Designing a nanobody against a Flavobacteriales DUF5606 protein

The target's only tryptophan sits on a helix, close to a lysine and an aspartate. That helix, with neighbouring strands and loops, forms the site a nanobody is modelled against here, on a DUF5606 domain-containing protein from Flavobacteriales. Every structure and every change in binding below is a prediction, and none is a measurement.

Target sequence: MKLEKIISISGKSGLYKLVSQLRNGFIIEDVISKKKMSIGNNSQVSLLDNIAMFTTEAEVPLFEVFHNIAKANGYNETISHKSSDDELRKFMEEALADYDRDRVYISDIKKLAQWYNILQKAGYITAESFVTEEETAG

Starting nanobody: EVQLVESGGGQVETGGSLRLSCQASGSTDRIQFMAWFRQRPGKEREFVATIRLSDGSTTYGSSVKGRFTISRDNAKSTVYLQMNSLKPEDTAVYYCYALAGFEGSWGQGTQVTVSS

Predicted structure:
Amino acid sequence: MKLEKIISISGKSGLYKLVSQLRNGFIIEDVISKKKMSIGNNSQVSLLDNIAMFTTEAEVPLFEVFHNIAKANGYNETISHKSSDDELRKFMEEALADYDRDRVYISDIKKLAQWYNILQKAGYITAESFVTEEETAG
Amino acid sequence: EVQLVESGGGQVETGGSLRLSCQASGSTDRIQFMAWFRQRPGKEREFVATIRLSDGSTTYGSSVKGRFTISRDNAKSTVYLQMNSLKPEDTAVYYCYALAGFEGSWGQGTQVTVSS
């Protein structure tokens, strides 16, 4: 299962699937509850397949980081995003050993853990989900 | 956070050229890439061009490839869209986009109108 059309919205804690684009906004679906809603064009929306994480030498696609987390956890849930900063930094080192500590904030690490667990609960974290090419935002 | 300010929009005749600018401010060291999107009348917002700020690599939408060029000035945290050989179908609101960390930011948009 690809992370294509999975979005985050600033100010909202969940993840959504982009269902369709309207003249003045979007129809989206919560990946957990499956409830649909509309949002306006002024919403700050980010496609997850465009996201990458900085390393000291390069950028690694979010899908690849999720796959590292999945392999480390047997495709089960990982630590809570409410864990201590020290626990979260150790989690980040396991997920991406050479991550850039100056450009990857603790808030990013919290979102990584939170989004992984949301996707795992929604059924997106399986061995089959990662057998195809990964896409990056450039 | 990152804030984006677009400029350079306007009216131009078919075959003409226009250069858009987008200046980023705030946490600009965290920006992975900047991009241009556009929304033509009655159409969905569509991808135009992107540039990765670390190495300058670019990607273009098929309808603009060969006519539009995205470029950067990292010292000013600014990207440009040089639009050449403009056609009436390029008429749209052009939006700047930046991805920093896990958050995308959009500019307010700038209108480009290409008259026949």

Both chains are numbered sequentially, with no antibody numbering scheme. Every swap is made in the binder, and each design is compared with the parent sequence, the best one so far.

Problem 1. Would T50F and F102H tighten or loosen the grip on the target?

Solution. Tighten it, the prediction says, and both swaps carry forward. In CDR3, F102 lies against the target's hydrophobic I51, M53, L62 and L112, as well as D108, K111 and W115. H102 gives up that hydrophobic group, keeps the others, adds target S107 and hydrogen-bonds to D108. A polar ring plausibly suits this partly charged helix. Position 50 in CDR2 makes no lasting contact either way, but binder R52 gains a hydrogen bond to the target's N50 backbone. Neither swap can claim the gain alone.

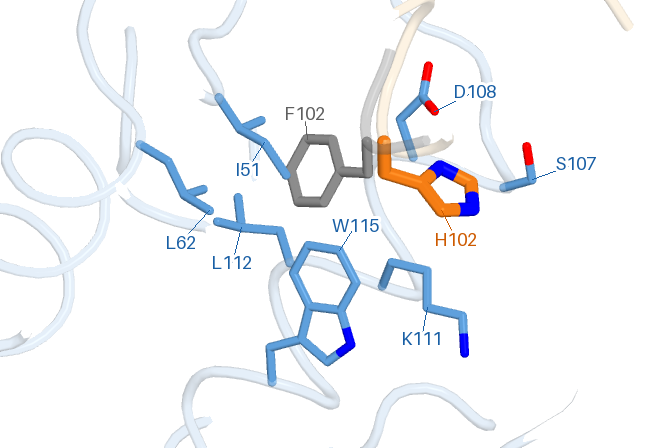
F102H, with the old side chain gray, the new one orange, and target residues including D108, K111 and W115 blue. Only one of the repeated predictions is pictured each time, with dashes for its possible hydrogen bonds; some don't hold up in repeat predictions, and the text doesn't count them.

Problem 2. I need a binder at least as good as the parent sequence. Does R30D with I31W clear that bar?

Solution. No, it is predicted to fall far short, with no reliable placement on the target. In CDR1, R30 forms a salt bridge with target D108, hydrogen-bonds to the R103 backbone and rests on Y105. Aspartate is shorter and would probably repel D108. I31 only grazes target F54, and a bulky tryptophan there may add to the trouble.

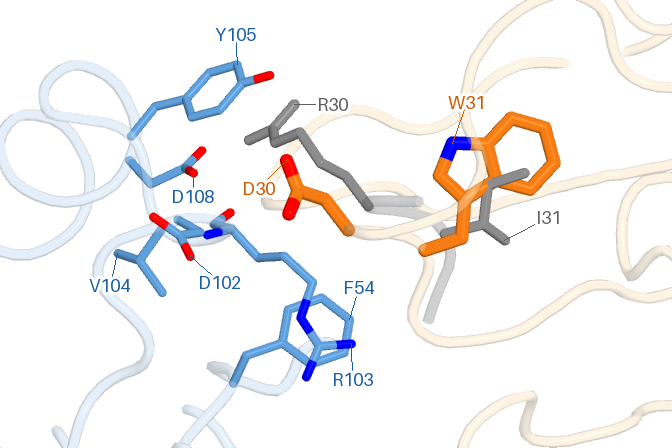
R30D and I31W, overlaid on the parent's pose near target F54, R103, Y105 and D108.

Problem 3. Does binding get worse or better with S54Y?

Solution. Much worse, most likely. In CDR2, S54 sits against target E59, while the tyrosine variant has no convincing bound position. That modest contact does not explain so large a drop.

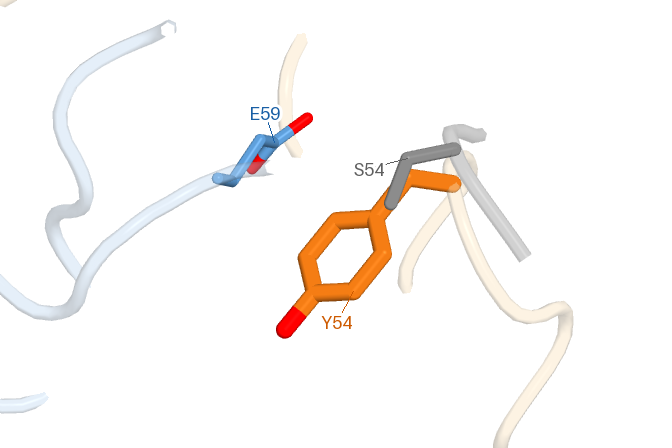
S54Y beside target E59.

Problem 4. How does the design with Q32K, H102K and G104N stack up against the parent sequence?

Solution. Far behind it in predicted binding, and its pose is uncertain. Q32 in CDR1 hydrogen-bonds to the target's A52 backbone and touches F54. H102 lies on the helix, and the backbone of G104 bonds to target S46. Lysine at 102 removes the ring and brings positive charge near target K111, which may hurt, but all three swaps disturb contacts.

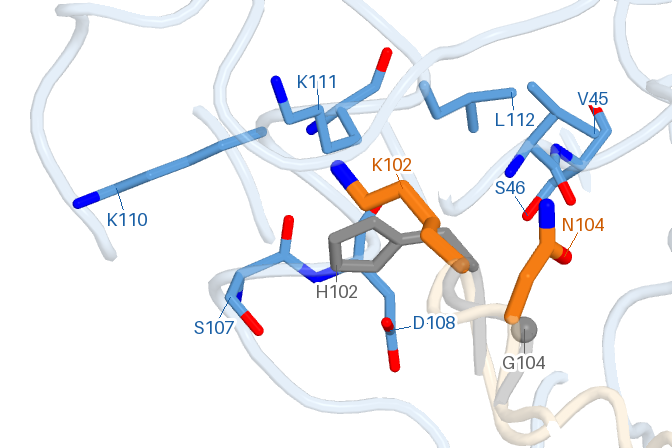
H102K and G104N, overlaid on the parent's pose near target V45, S46, D108 and K111.

Problem 5. Is this a worse binder after D29S, R52K and G104A?

Solution. Yes, it is expected to bind far worse, and no dependable complex emerges. D29 in CDR1 only brushes target F54 and R103, while G104 bonds to S46 through its backbone. Binder R52 both pairs with target E59 and bonds to the N50 backbone. Lysine keeps the charge but may not bridge both partners, though this design cannot single it out.

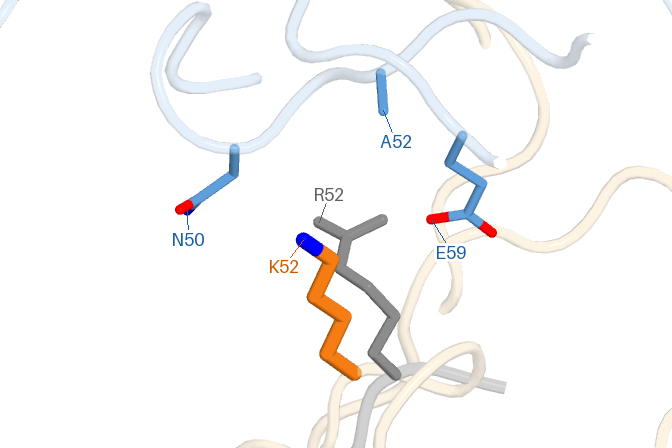
R52K with target N50, A52 and E59.

Problem 6. Rank the design with D29S, D55S and S105R against the parent sequence: which binds more strongly?

Solution. The variant is predicted to be stronger and becomes the parent sequence. S29 settles against target R103, which D29 hardly reached. Positions 55 in CDR2 and 105 in CDR3 have no regular partner before or after, and binder S54 stops packing against target E59. The binder becomes more positive overall, but the contacts explain little of the gain.

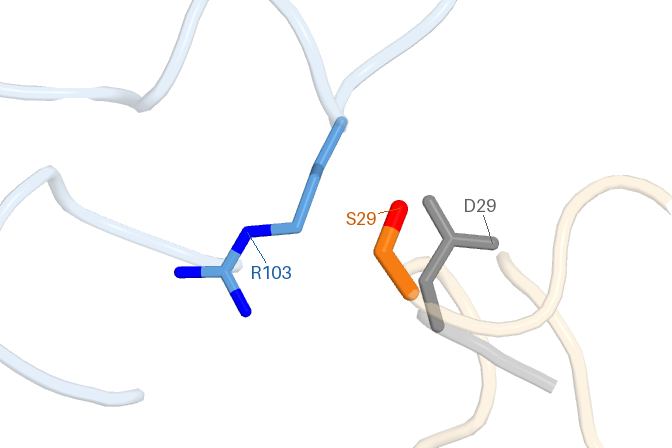
D29S beside target R103.

Problem 7. Would S29D and G101M tighten or loosen the grip?

Solution. Loosen it, by the prediction. D29 rests on target R103 just as S29 does. In CDR3, G101 only skims target D108, whereas M101 presses against M53, F54 and D108. The extra contact brings no net benefit, perhaps because the loop needs glycine's flexibility, or because the restored aspartate has a cost.

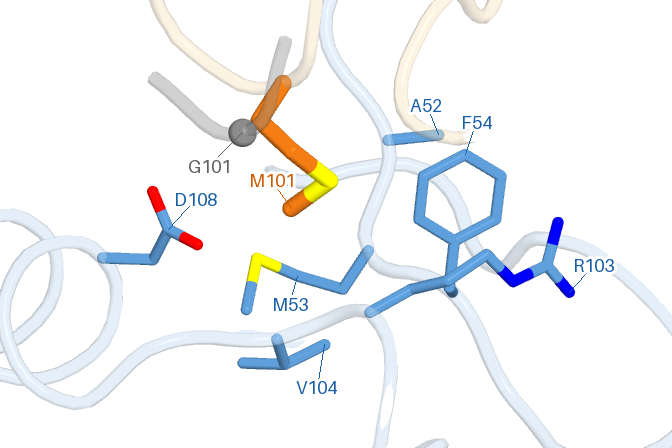
G101M among target M53, F54 and D108.

Problem 8. Does R30W with Y97S at least match the parent sequence?

Solution. No, it is computed to fall far short, without a trustworthy pose. Tryptophan could in principle stack on target Y105, but it cannot replace R30's salt bridge to D108. Binder Y97, at the base of CDR3, has only a glancing contact with target S46, although shrinking it could also unsettle the loop.

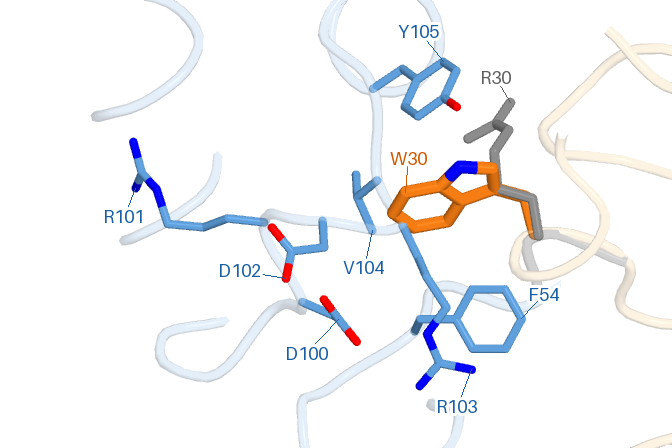
R30W, overlaid on the parent's pose near target F54, R103 and Y105.

Problem 9. Does binding get worse or better with R30E and S54N?

Solution. Most likely much worse, and the binder's placement is again unresolved. Glutamate puts a negative charge where R30 pairs with target D108, and S54N replaces a serine that now hydrogen-bonds to target E59. Every design so far that removes R30 fares very badly, which suggests it is an anchor, though each carries a second swap.

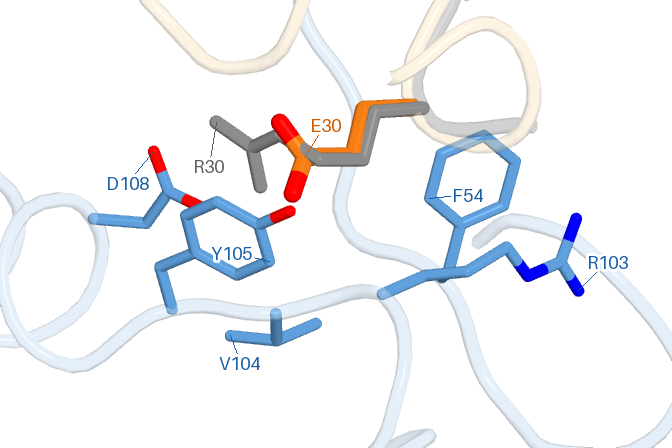
R30E, overlaid on the parent's pose near target R103, Y105 and D108.

Problem 10. How does S54Y stack up against the current parent sequence?

Solution. Ahead of it in predicted binding, so Y54 is kept. Serine's hydrogen bond to target E59 gives way to a bond with the E57 backbone and packing on A58, as the longer residue reaches the adjoining loop. Binder R45 also gains a backbone bond to target Q21, and binder R105 bonds to target Q44. The same swap fares very badly in design 3, so its effect seems to depend on the background, which now includes S29, S55 and R105.

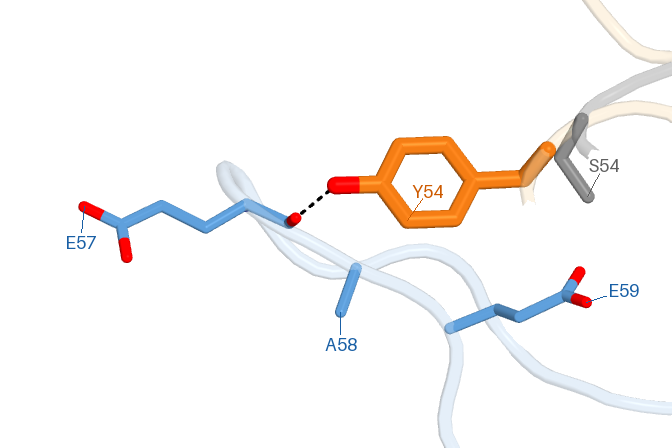
S54Y with target E57, A58 and E59.

Problem 11. Is this a worse binder after Y54R and R105S?

Solution. Yes, far worse in the prediction. R54 keeps the bond to the target's E57 backbone and leans on E59 instead of A58, without forming a salt bridge. S105 loses the arginine's hold on target Q44. Binder G42, Y97 and W106 also lose their bonds to target R23, V45 and S43. R105 may help seat this whole flank, though the swap at 54 could share the blame.

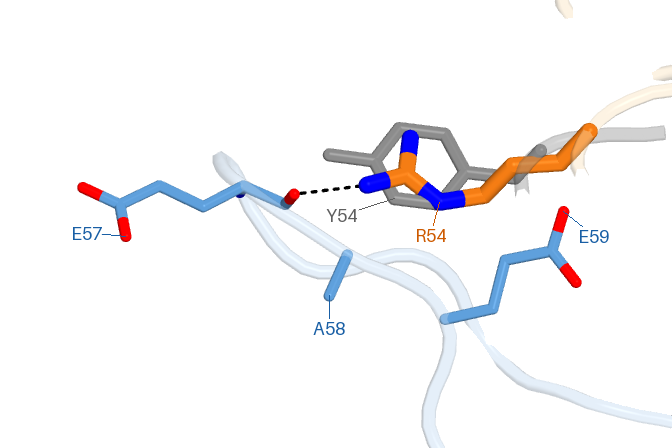
Y54R with target E57, A58 and E59.

Problem 12. Rank Q32L against the parent sequence: which binds more strongly?

Solution. The parent sequence, by a wide predicted margin. Leucine still touches target A52 and F54 but cannot make glutamine's hydrogen bond to the A52 backbone. Binder G42, R45 and G104 also lose backbone bonds to target R23, Q21 and S46. In this background, the swap appears to disturb the fit well beyond CDR1.

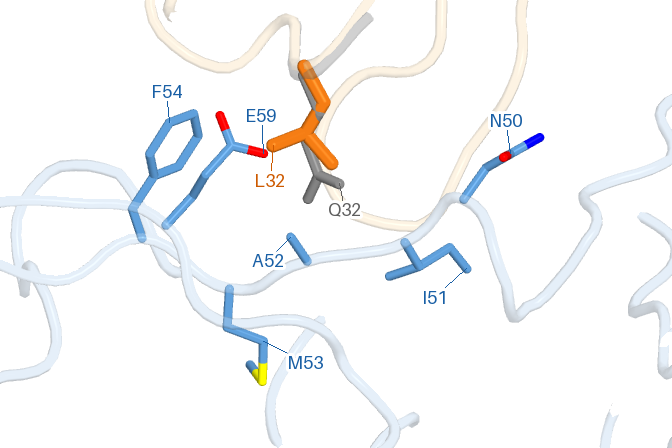
Q32L near target A52 and F54.

Problem 13. Would F33L and G104S tighten or loosen the grip?

Solution. They are predicted to tighten it, and this design becomes the parent sequence. In CDR1, L33 rests on target N50 as F33 does, and binder L99 gains contact there too, perhaps because leucine leaves more room. S104 trades glycine's backbone bond to target S46 for a bond to the V45 backbone. A small hydroxyl seems to suit this strand, but the two swaps are not tested separately.

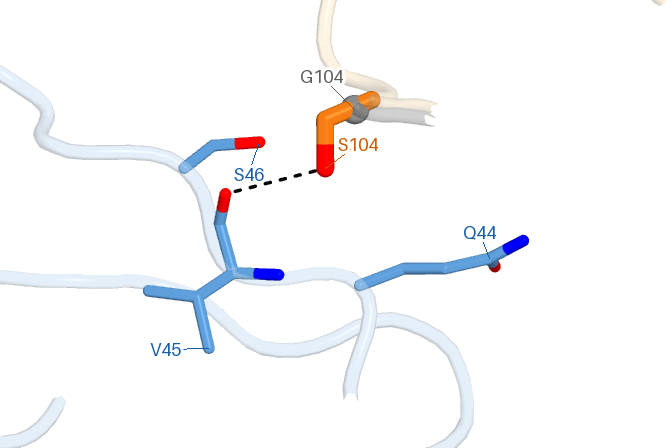
G104S beside target Q44, V45 and S46.

Problem 14. Does Q32L with E103D clear the bar set by the parent sequence?

Solution. Yes, it roughly matches it in predicted binding, though the parent sequence stays. L32 again lacks the bond to the target's A52 backbone, but packs against I51, A52 and F54. In CDR3, E103 scarcely meets target S46, while D103 hydrogen-bonds to target S10. That bond or the changed background may offset the loss, so Q32 is not indispensable.

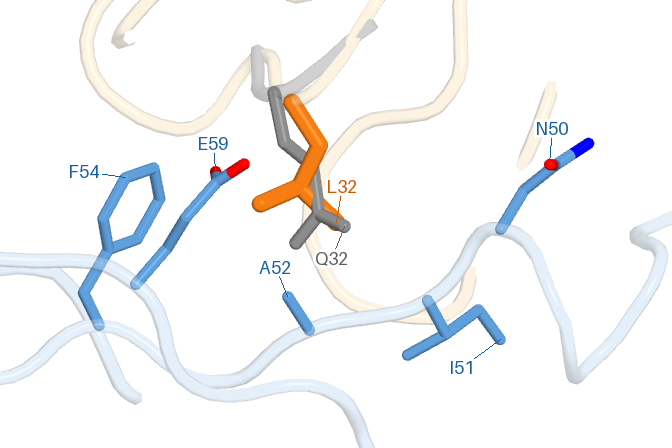
Q32L near target I51, A52 and F54.

Problem 15. Does binding get worse or better with S29H, R52S and G101M?

Solution. Much worse, most likely, with no credible docking. S29 lightly touches target F54 and R103, and G101 lightly touches I51 and D108, so larger residues may crowd these spots. The clearest suspect is R52S, since serine has neither the charge to pair with target E59 nor arginine's reach to N50.

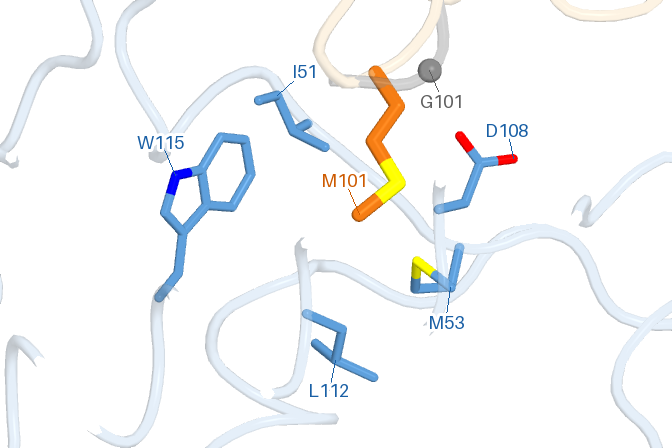
G101M with target I51, M53, D108 and W115.

Problem 16. How does R52K stack up against the parent sequence?

Solution. Far behind it in the prediction, with no settled pose. Here the swap stands alone and keeps the positive charge, so charge is evidently not enough. Arginine's broad, flat tip can probably engage target E59 and the N50 backbone together in a way that lysine's single amine cannot.

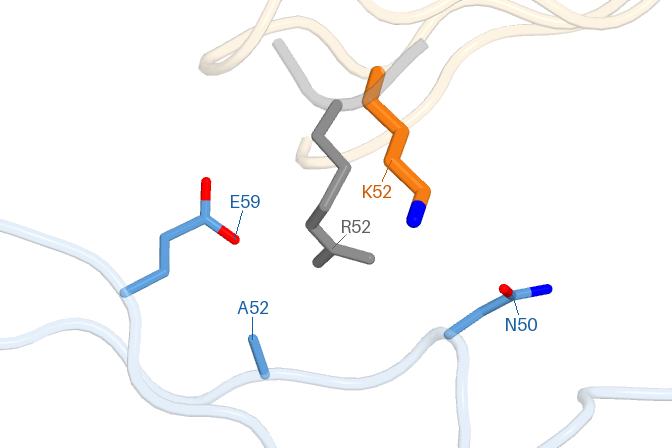
R52K with target N50, A52 and E59.

The best overall is design 13, carrying D29S, F33L, T50F, S54Y, D55S, F102H, G104S and S105R. It is predicted to bind far better than the starting nanobody, with a confidently modelled interface.

Final sequence: EVQLVESGGGQVETGGSLRLSCQASGSTSRIQLMAWFRQRPGKEREFVAFIRLYSGSTTYGSSVKGRFTISRDNAKSTVYLQMNSLKPEDTAVYYCYALAGHESRWGQGTQVTVSS

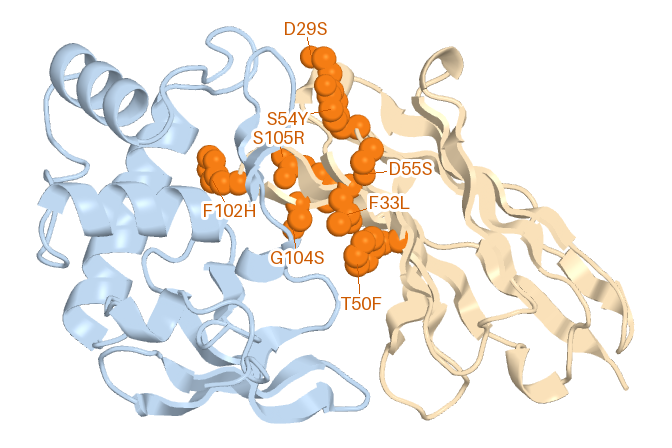
The final complex, with the target pale blue, the binder pale orange and the side chains that differ from the start as orange spheres.

The predictions favor two arginines facing the target's acids: binder R52 at E59 and the N50 backbone, and binder R30 at D108, R103 and Y105. They also favor a polar ring, H102, against the helix bearing target D108, K111 and W115, although it is never tested alone.

Around these, the favored design reaches for target backbone, with Q32 at A52, Y54 at E57, and Y97 and S104 at V45. Leucines at binder 33 and 99 cover target N50. Binder R105 holds target Q44, while framework Q39, E44, R45 and W106 extend the interface across target Q21, R23 and N41 to S43.

The predictions argue most directly against replacing R52, even with lysine. Designs with an acid or tryptophan at binder 30, methionine at 101, or alanine or asparagine at 104 also do poorly, always alongside other swaps. Binder positions 32 and 54 appear to depend on their surroundings, so a swap there is best judged afresh in each new parent sequence.